# Substitutions in a minibinder against a VOC domain-containing protein

The binder covers a patch of a VOC domain-containing protein made up of several loops, some strand residues and a short helical stretch. The binder itself is a 66-residue miniprotein.

Target sequence: MFSAERAFSGFSVDDIEAAQRFYGETLGLDVRKDDMGFLVLHLPTGSDVLIYSKPNHEPASFTILNFPVDDVDAVVDDLNSRGIVTKIYDDSEGDTDEKGISRGWGPDIAWFRDPAGNVLSVLKTD

Starting binder: EIDFGNFLVEEFDDLEEFKAFARELRKSGAGWFFVDIARGSDGRPVYLVFYEKTPEMQEAVRRLRQ

Modelled complex:
């Protein structure tokens, strides 16, 4: 019987060890390596995300994970303090300030990359 | 909590059109929305506005797209 109770999402990276350090250490998320050597990201919302390696990995053409936050400025400062670059779109692509925050014309949002080039975001949703 | 089953999306391939739309939608006060940047099949940016699927937002979006 079809059921969503055990559903999970996933995305690829090119270097599992770099991804483990980034998601587990740099971001401080709950990341565990499975028996196959892939990573499972356990989100506080109860969802799991499979992070697997493939030799011809290419970053997705879209943001793969979005992190709603209360204060985009404060979170961007925190990410920058951890060595994460949040200015990833230049003025011709995205019209973001010097810290990479898009504001003033829509809800605040900033983007950054994992080591494999996948794009993530922190954003205001209300 | 966000209910993603109740969102619609508008797409733009022009940055200035995208910004103008988002600015006017925000100014309308019709509801809430968020934005993203993706990449089209030709490698160029595709700009996205995800907005609440409510009569007020749909009418506001319809007016702005005229």
């Amino acid at each position: 019987m079809f059921s969503a109770e055990r559903a999970f999402s996933g995305f690829s990276v090119d270097d599992i060890e770099a991804a483990q350090r980034f998601y587990g250490e740099t971001l401080g998320l709950d990341v565990r390596k499975d028996d196959m050597g892939f990573l499972v990201l356990h989100l506080p919302t109860g969802s799991d995300v499979l992070i697997y390696s493939k030799p011809n990995h290419e970053p997705a053409s879209f943001t793969i994970l979005n992190f709603p936050v209360d204060d985009v400025d404060a979170v961007v400062d925190d990410l920058n303090s951890r060595g994460i670059v949040t200015k990833i779109y230049d003025d011709s692509e995205g019209d973001t300030d010097e810290k990479g925050i898009s504001r003033g014309w829509g809800p605040d949002i900033a983007w950054f990359r994992d080591p494999a080039g996948n794009v993530l975001s922190v954003l205001k949703t209300d | 909590e966000i209910d993603f089953g109740n969102f619609l999306v508008e797409e733009f391939d022009d940055l200035e059109e995208f910004k103008a739309f988002a600015r006017e939608l925000r100014k309308s006060g019709a509801g809430w929305f968020f934005v993203d940047i993706a990449r089209g099949s030709d490698g160029r940016p595709v700009y996205l506005v995800f907005y609440e699927k409510t009569p007020e937002m749909q009418e506001a979006v319809r007016r702005l797209r005229q």

All structures and binding effects here are computed, and none is measured. Every substitution is in the binder, and the starting design has no reliably modelled binding position.

## Mutant 1: F18K, R26K, I37F, R39N

Would F18K/R26K/I37F/R39N bind better or worse than the starting design?

Prediction: Worse. Two substitutions put lysines in the first helix and two alter the second strand. Neither design settles on the target, so contacts cannot explain the drop.

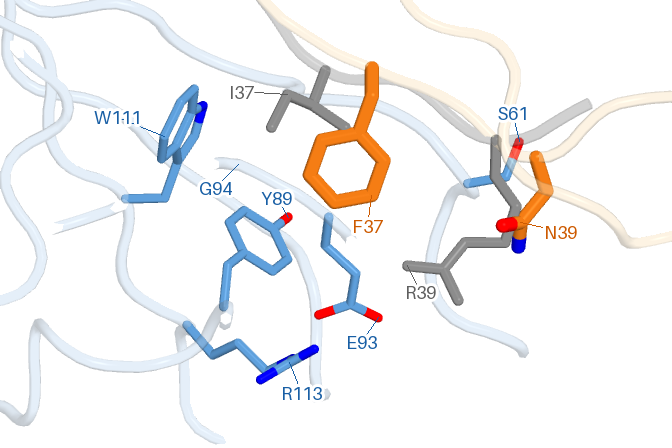
I37F and R39N with target Ser61, Tyr89, Glu93 and Trp111, showing old side chains in gray, new ones in orange and target residues in blue. The close-ups each come from a single predicted structure, whose polar contacts are dashed; the discussion ignores those that don't recur across predictions.

## Mutant 2: F18V, K19G, F33A, F34P

Does F18V/K19G/F33A/F34P compromise binding relative to the starting design?

Prediction: Yes, and placement remains uncertain. Glycine in a helix and proline in a strand may weaken the binder's fold. The starting design stays.

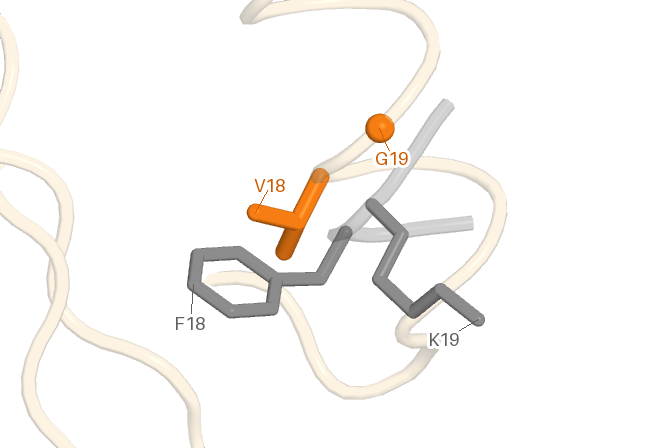
K19G and F18V, with the old binder overlaid on the new pose and no target residue close enough to draw.

## Mutant 3: D13T, L15K, R26K, F33P

Where does D13T/L15K/R26K/F33P land relative to the starting design?

Prediction: Below it, again without a dependable pose. Proline may disrupt the second strand, but its effect is inseparable from the loop and helix substitutions.

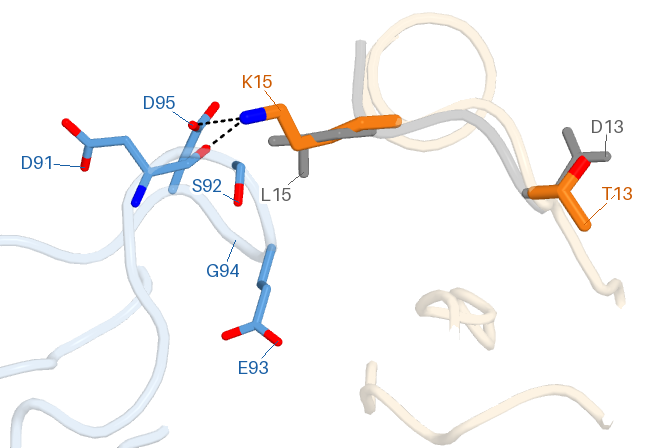
L15K and D13T with target Asp91, Ser92 and Asp95.

## Mutant 4: A22G, V35I, Y47W

A22G/V35I/Y47W: keep or toss?

Prediction: Keep; binding improves, and a defined pose emerges. In the binder's strands, Ile35 rests against target Ile109, while Trp47 lies against target Glu93 and hydrogen-bonds to its backbone. Helix residue Gly22 grazes target Trp105 and Gly106. Larger strand side chains and a smaller helix residue may together improve the fit. This becomes the best design so far.

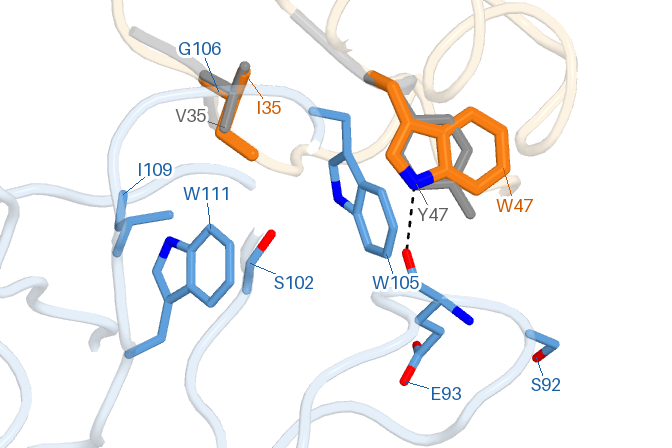
V35I and Y47W with target Glu93, Trp105 and Ile109.

## Mutant 5: G22P, R26M, F34N, A38V

Would G22P/R26M/F34N/A38V bind better or worse than the best design so far?

Prediction: Far worse, with no clear placement. Previously, binder Arg26 met target Gly106, Phe34 met target Leu123, and Ala38 met target Phe62. Plausible causes include proline distorting the helix and polar asparagine replacing a ring beside leucine.

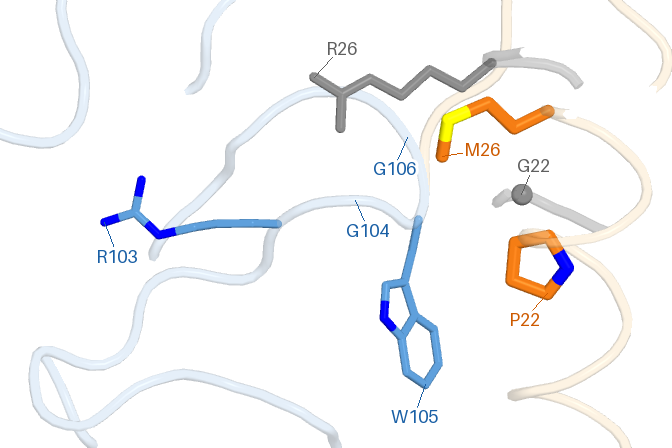
R26M and G22P with target Trp105 and Gly106.

## Mutant 6: L15F, I37L

Does L15F/I37L compromise binding relative to the best design so far?

Prediction: Yes, and the pose becomes uncertain. Helix residue Leu15 lay against target Ser92, and strand residue Ile37 against target Tyr89 and Trp111. Both replacements stay hydrophobic, so shape may matter, as may the stronger preference of isoleucine for strands.

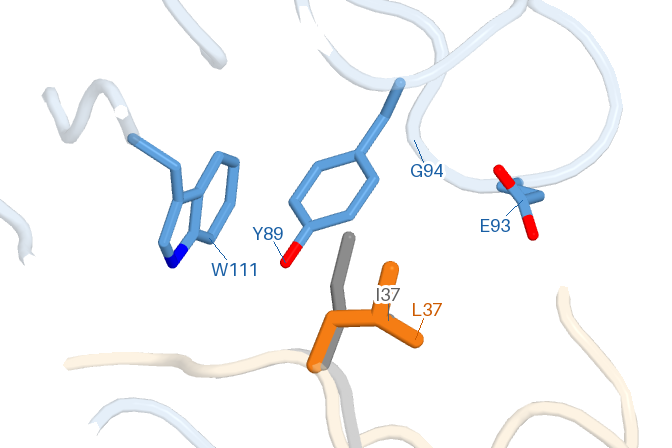
I37L with target Tyr89 and Trp111.

## Mutant 7: F18A, R26M, W32Y, F34Y

Where does F18A/R26M/W32Y/F34Y land relative to the best design so far?

Prediction: Above it, so all four carry forward. In a binder loop, Trp32 touched target Thr125 and Asp126; Tyr32 instead meets Pro107 and Thr125 and hydrogen-bonds to the Lys124 backbone. Binder Met26 keeps target Gly106 and adds Trp105, a ring suited to its nonpolar chain. Ala18 and Tyr34 retain target Trp105 and Leu123, respectively. Elsewhere, binder Phe4 gains target Pro68, and Ile35 gains Trp105. The added contacts may jointly explain the gain.

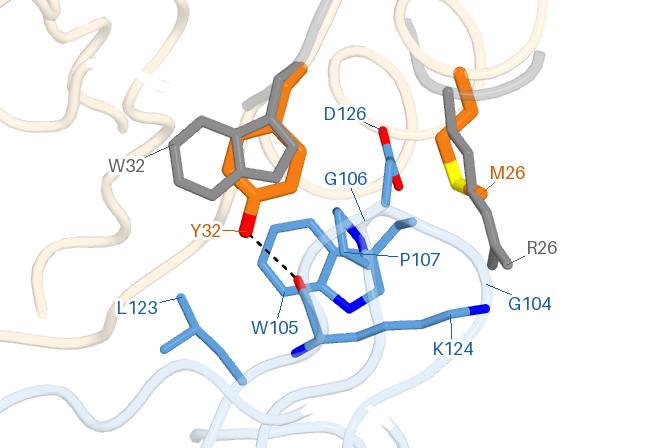
W32Y and R26M with target Trp105, Gly106, Pro107 and Lys124.

## Mutant 8: A18W, K19W, R39E

A18W/K19W/R39E: keep or toss?

Prediction: Toss; binding worsens sharply and the pose dissolves. Binder Lys19 formed a salt bridge with target Asp95, and Arg39 another with target Glu93. Both positive charges are removed, and glutamate could repel Glu93. The tryptophans may also crowd target Trp105, which binder positions 18 and 19 touched.

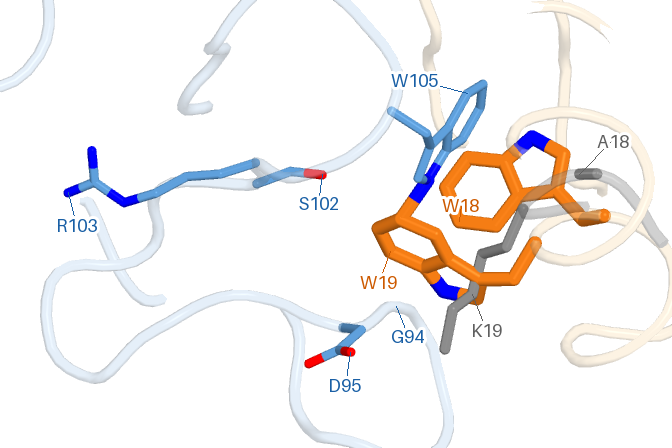
K19W and A18W with target Asp95 and Trp105.

## Mutant 9: A18F, G22V, Y32F, Y34F

Would A18F/G22V/Y32F/Y34F bind better or worse than the best design so far?

Prediction: Far worse, without a trustworthy pose. Binder Phe18 and Phe34 were compatible with mutant 4's interface, so suspicion falls on the others. Valine may crowd target Trp105 where glycine skimmed it, and Phe32 lacks the hydroxyl that may bond to the target's Lys124 backbone.

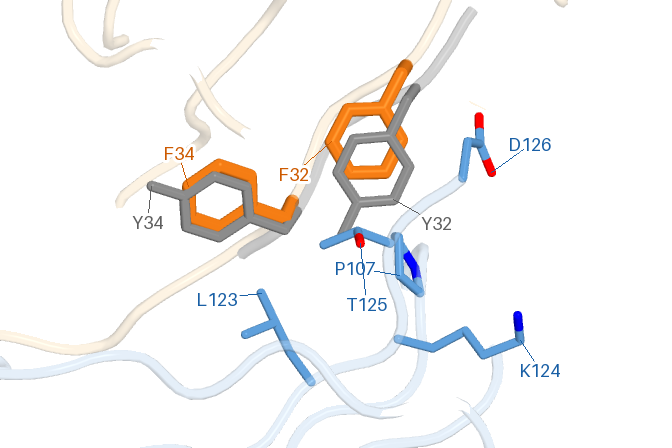
Y32F and Y34F with target Pro107, Leu123 and Lys124.

## Mutant 10: K19R, F33L

Does K19R/F33L compromise binding relative to the best design so far?

Prediction: Yes, severely, leaving placement unresolved. Binder Phe33 covered target Trp105, Gly106 and Pro107, a stretch that may need a flat ring. Arginine preserves the charge that paired Lys19 with target Asp95, though its different shape could also contribute.

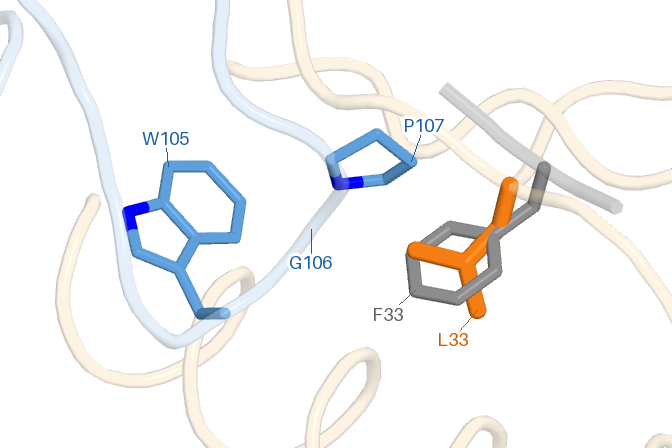
F33L, overlaid on the earlier design's pose, with target Trp105, Gly106 and Pro107.

## Mutant 11: E24G, K53N

Where does E24G/K53N land relative to the best design so far?

Prediction: Above it, and both are kept. Neither the helix position nor the loop position touches the target consistently, before or after. Binder Lys19 loses some packing against target Asp95. The contacts do not explain this gain.

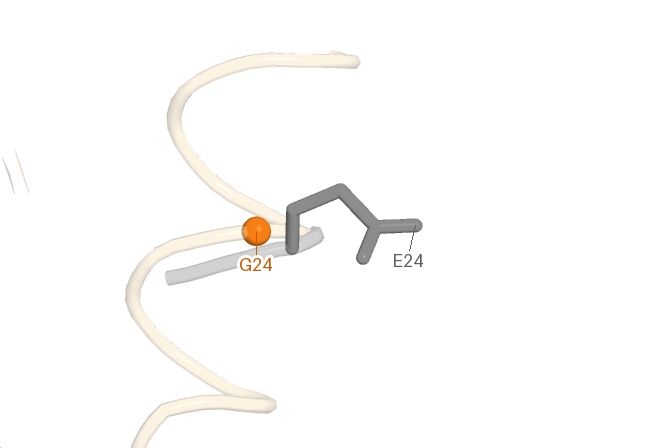
E24G, with no target residue close enough to draw.

## Mutant 12: D36R, R39T

D36R/R39T: keep or toss?

Prediction: Toss; binding falls steeply and no firm pose remains. On the second strand, Asp36 hydrogen-bonded to target Thr63 and Trp111. Arginine is longer and a poor acceptor, so it probably cannot substitute. Thr39 could in principle keep Arg39's backbone hydrogen bond to target Ser61, but not its salt bridge to Glu93.

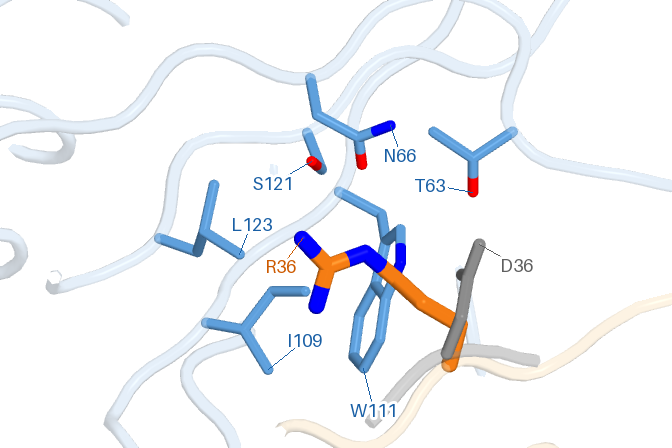
D36R, overlaid on the earlier design's pose, with target Thr63 and Trp111.

## Mutant 13: F7M, L15K

Would F7M/L15K bind better or worse than the best design so far?

Prediction: Better, so both stay. Binder Leu15 touched target Ser92 and Trp105; lysine instead hydrogen-bonds to the Asp91 backbone and forms a salt bridge with Asp95. Position 7 makes no lasting target contact. Charge pairing may therefore help, although binder Glu16 now approaches the like-charged Asp95. L15K also appears in mutant 3, so its value may depend on the surrounding sequence.

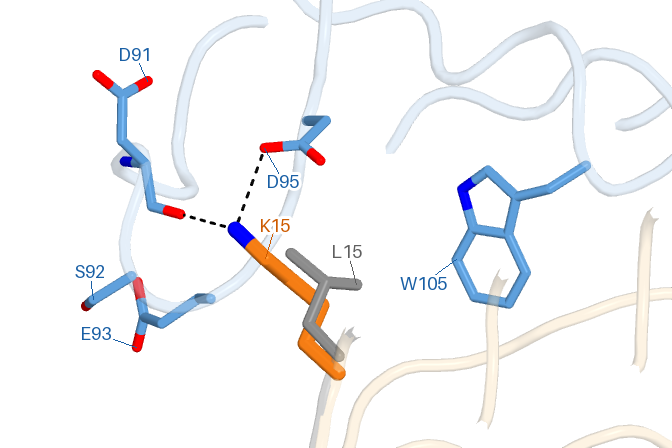
L15K with target Asp91, Ser92 and Asp95.

## Mutant 14: I2P, F33N

Does I2P/F33N compromise binding relative to the best design so far?

Prediction: Yes. Binder Pro2 keeps isoleucine's contact with target Thr125, but Asn33 only brushes the Trp105–Pro107 stretch that phenylalanine covered. Binder Ala18 also loses target Trp105, and Ile35 loses Ile109. Removing the ring probably loosens the surrounding interface.

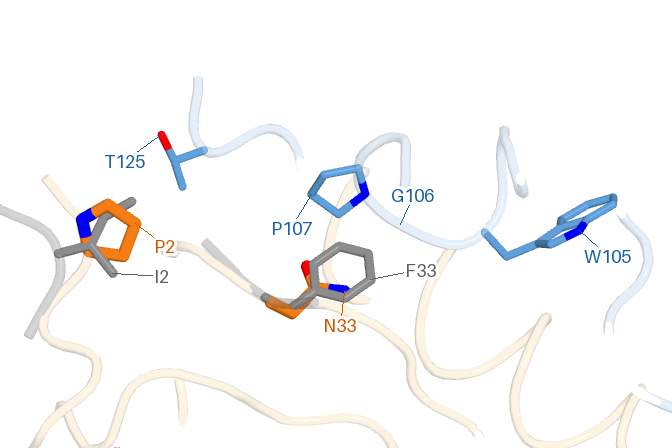
F33N and I2P with target Trp105, Gly106, Pro107 and Thr125.

## Mutant 15: E1S, A38F, G40A, F50H

Where does E1S/A38F/G40A/F50H land relative to the best design so far?

Prediction: Above it, and all four are retained. Strand residue Ala38 touched target Phe62; the larger Phe38 covers Ser61 as well. The other three positions make no persistent target contact. Binder Glu16 no longer sits near target Asp95, while Ile37 loses target Trp111. Aromatic packing and reduced repulsion may both help.

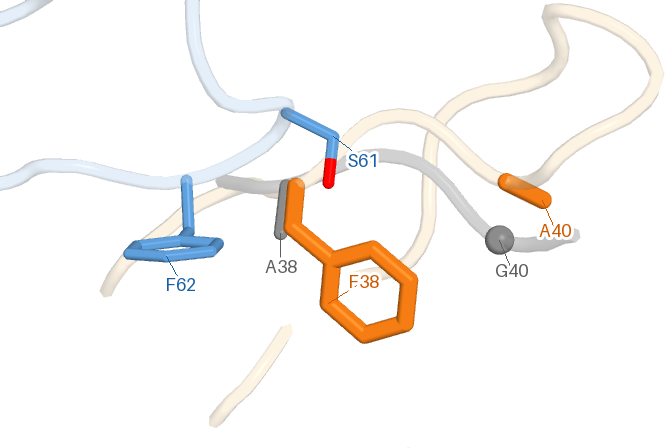
A38F and G40A with target Ser61 and Phe62.

## Mutant 16: K19R, R23P

K19R/R23P: keep or toss?

Prediction: Toss; binding is much weaker. Binder Arg19 preserves the salt bridge with target Asp95, and both substituted positions still touch target Trp105. Binder Met26 shifts from Trp105 toward Pro107, while Lys15 gains Trp105 and Ile37 gains target Glu93. Proline may distort the helix, but K19R also features in mutant 10 and cannot be cleared.

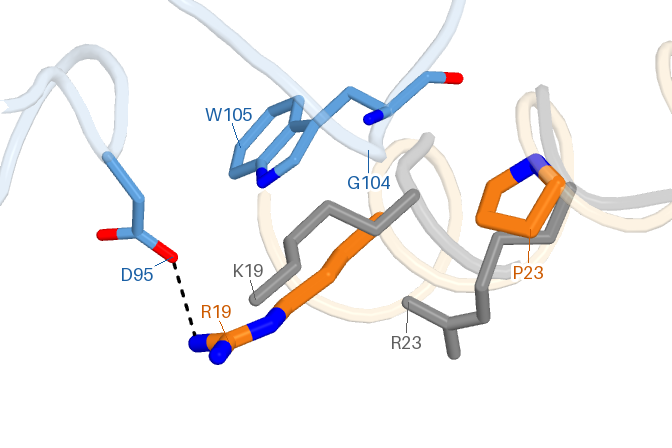
K19R and R23P with target Asp95 and Trp105.

## What this target wants from a binder

Mutant 15 is the best design overall, with a confidently modelled interface and far better predicted binding than the start.

Final binder: SIDFGNMLVEEFDDKEEAKAFGRGLMKSGAGYFYIDIFRASDGRPVWLVHYENTPEMQEAVRRLRQ

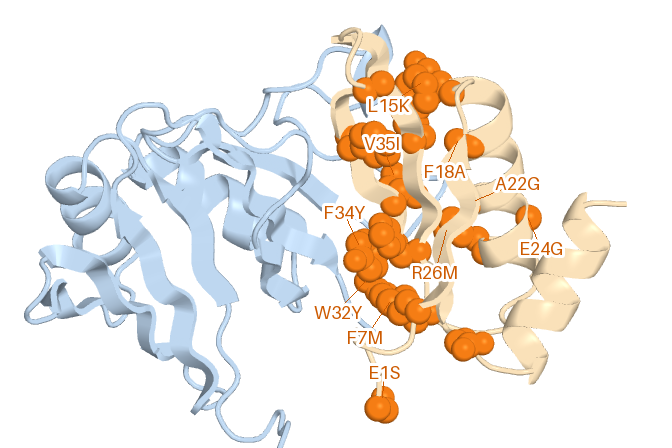
The final complex, with the target pale blue, the binder pale orange and side chains that differ from the start as orange spheres.

The predictions favor surrounding the target's Trp105–Pro107 loop with nonpolar surface from binder Met26, Tyr32, Phe33, Ile35 and Trp47, joined by Lys19 and Arg23. Along the second strand, they favor Tyr34 against target Leu123, Ile35 against Ile109, Ile37 against Tyr89 and Phe38 against Phe62.

The target's acidic stretch appears to suit positive side chains, with binder Lys19 at Asp95, Arg39 at Glu93 and Lys15 at the Asp91 backbone. Further modelled hydrogen bonds join binder Asp36 to target Thr63 and Trp111, and binder Tyr32, Arg39 and Trp47 to the backbones of target Lys124, Ser61 and Glu93, respectively.

The predictions disfavor prolines in the first helix or second strand, anything larger than glycine at binder position 22, loss of the ring at 33, and replacement of Lys19, Asp36 or Arg39. Because every mutant combines substitutions, each single-position preference remains an inference.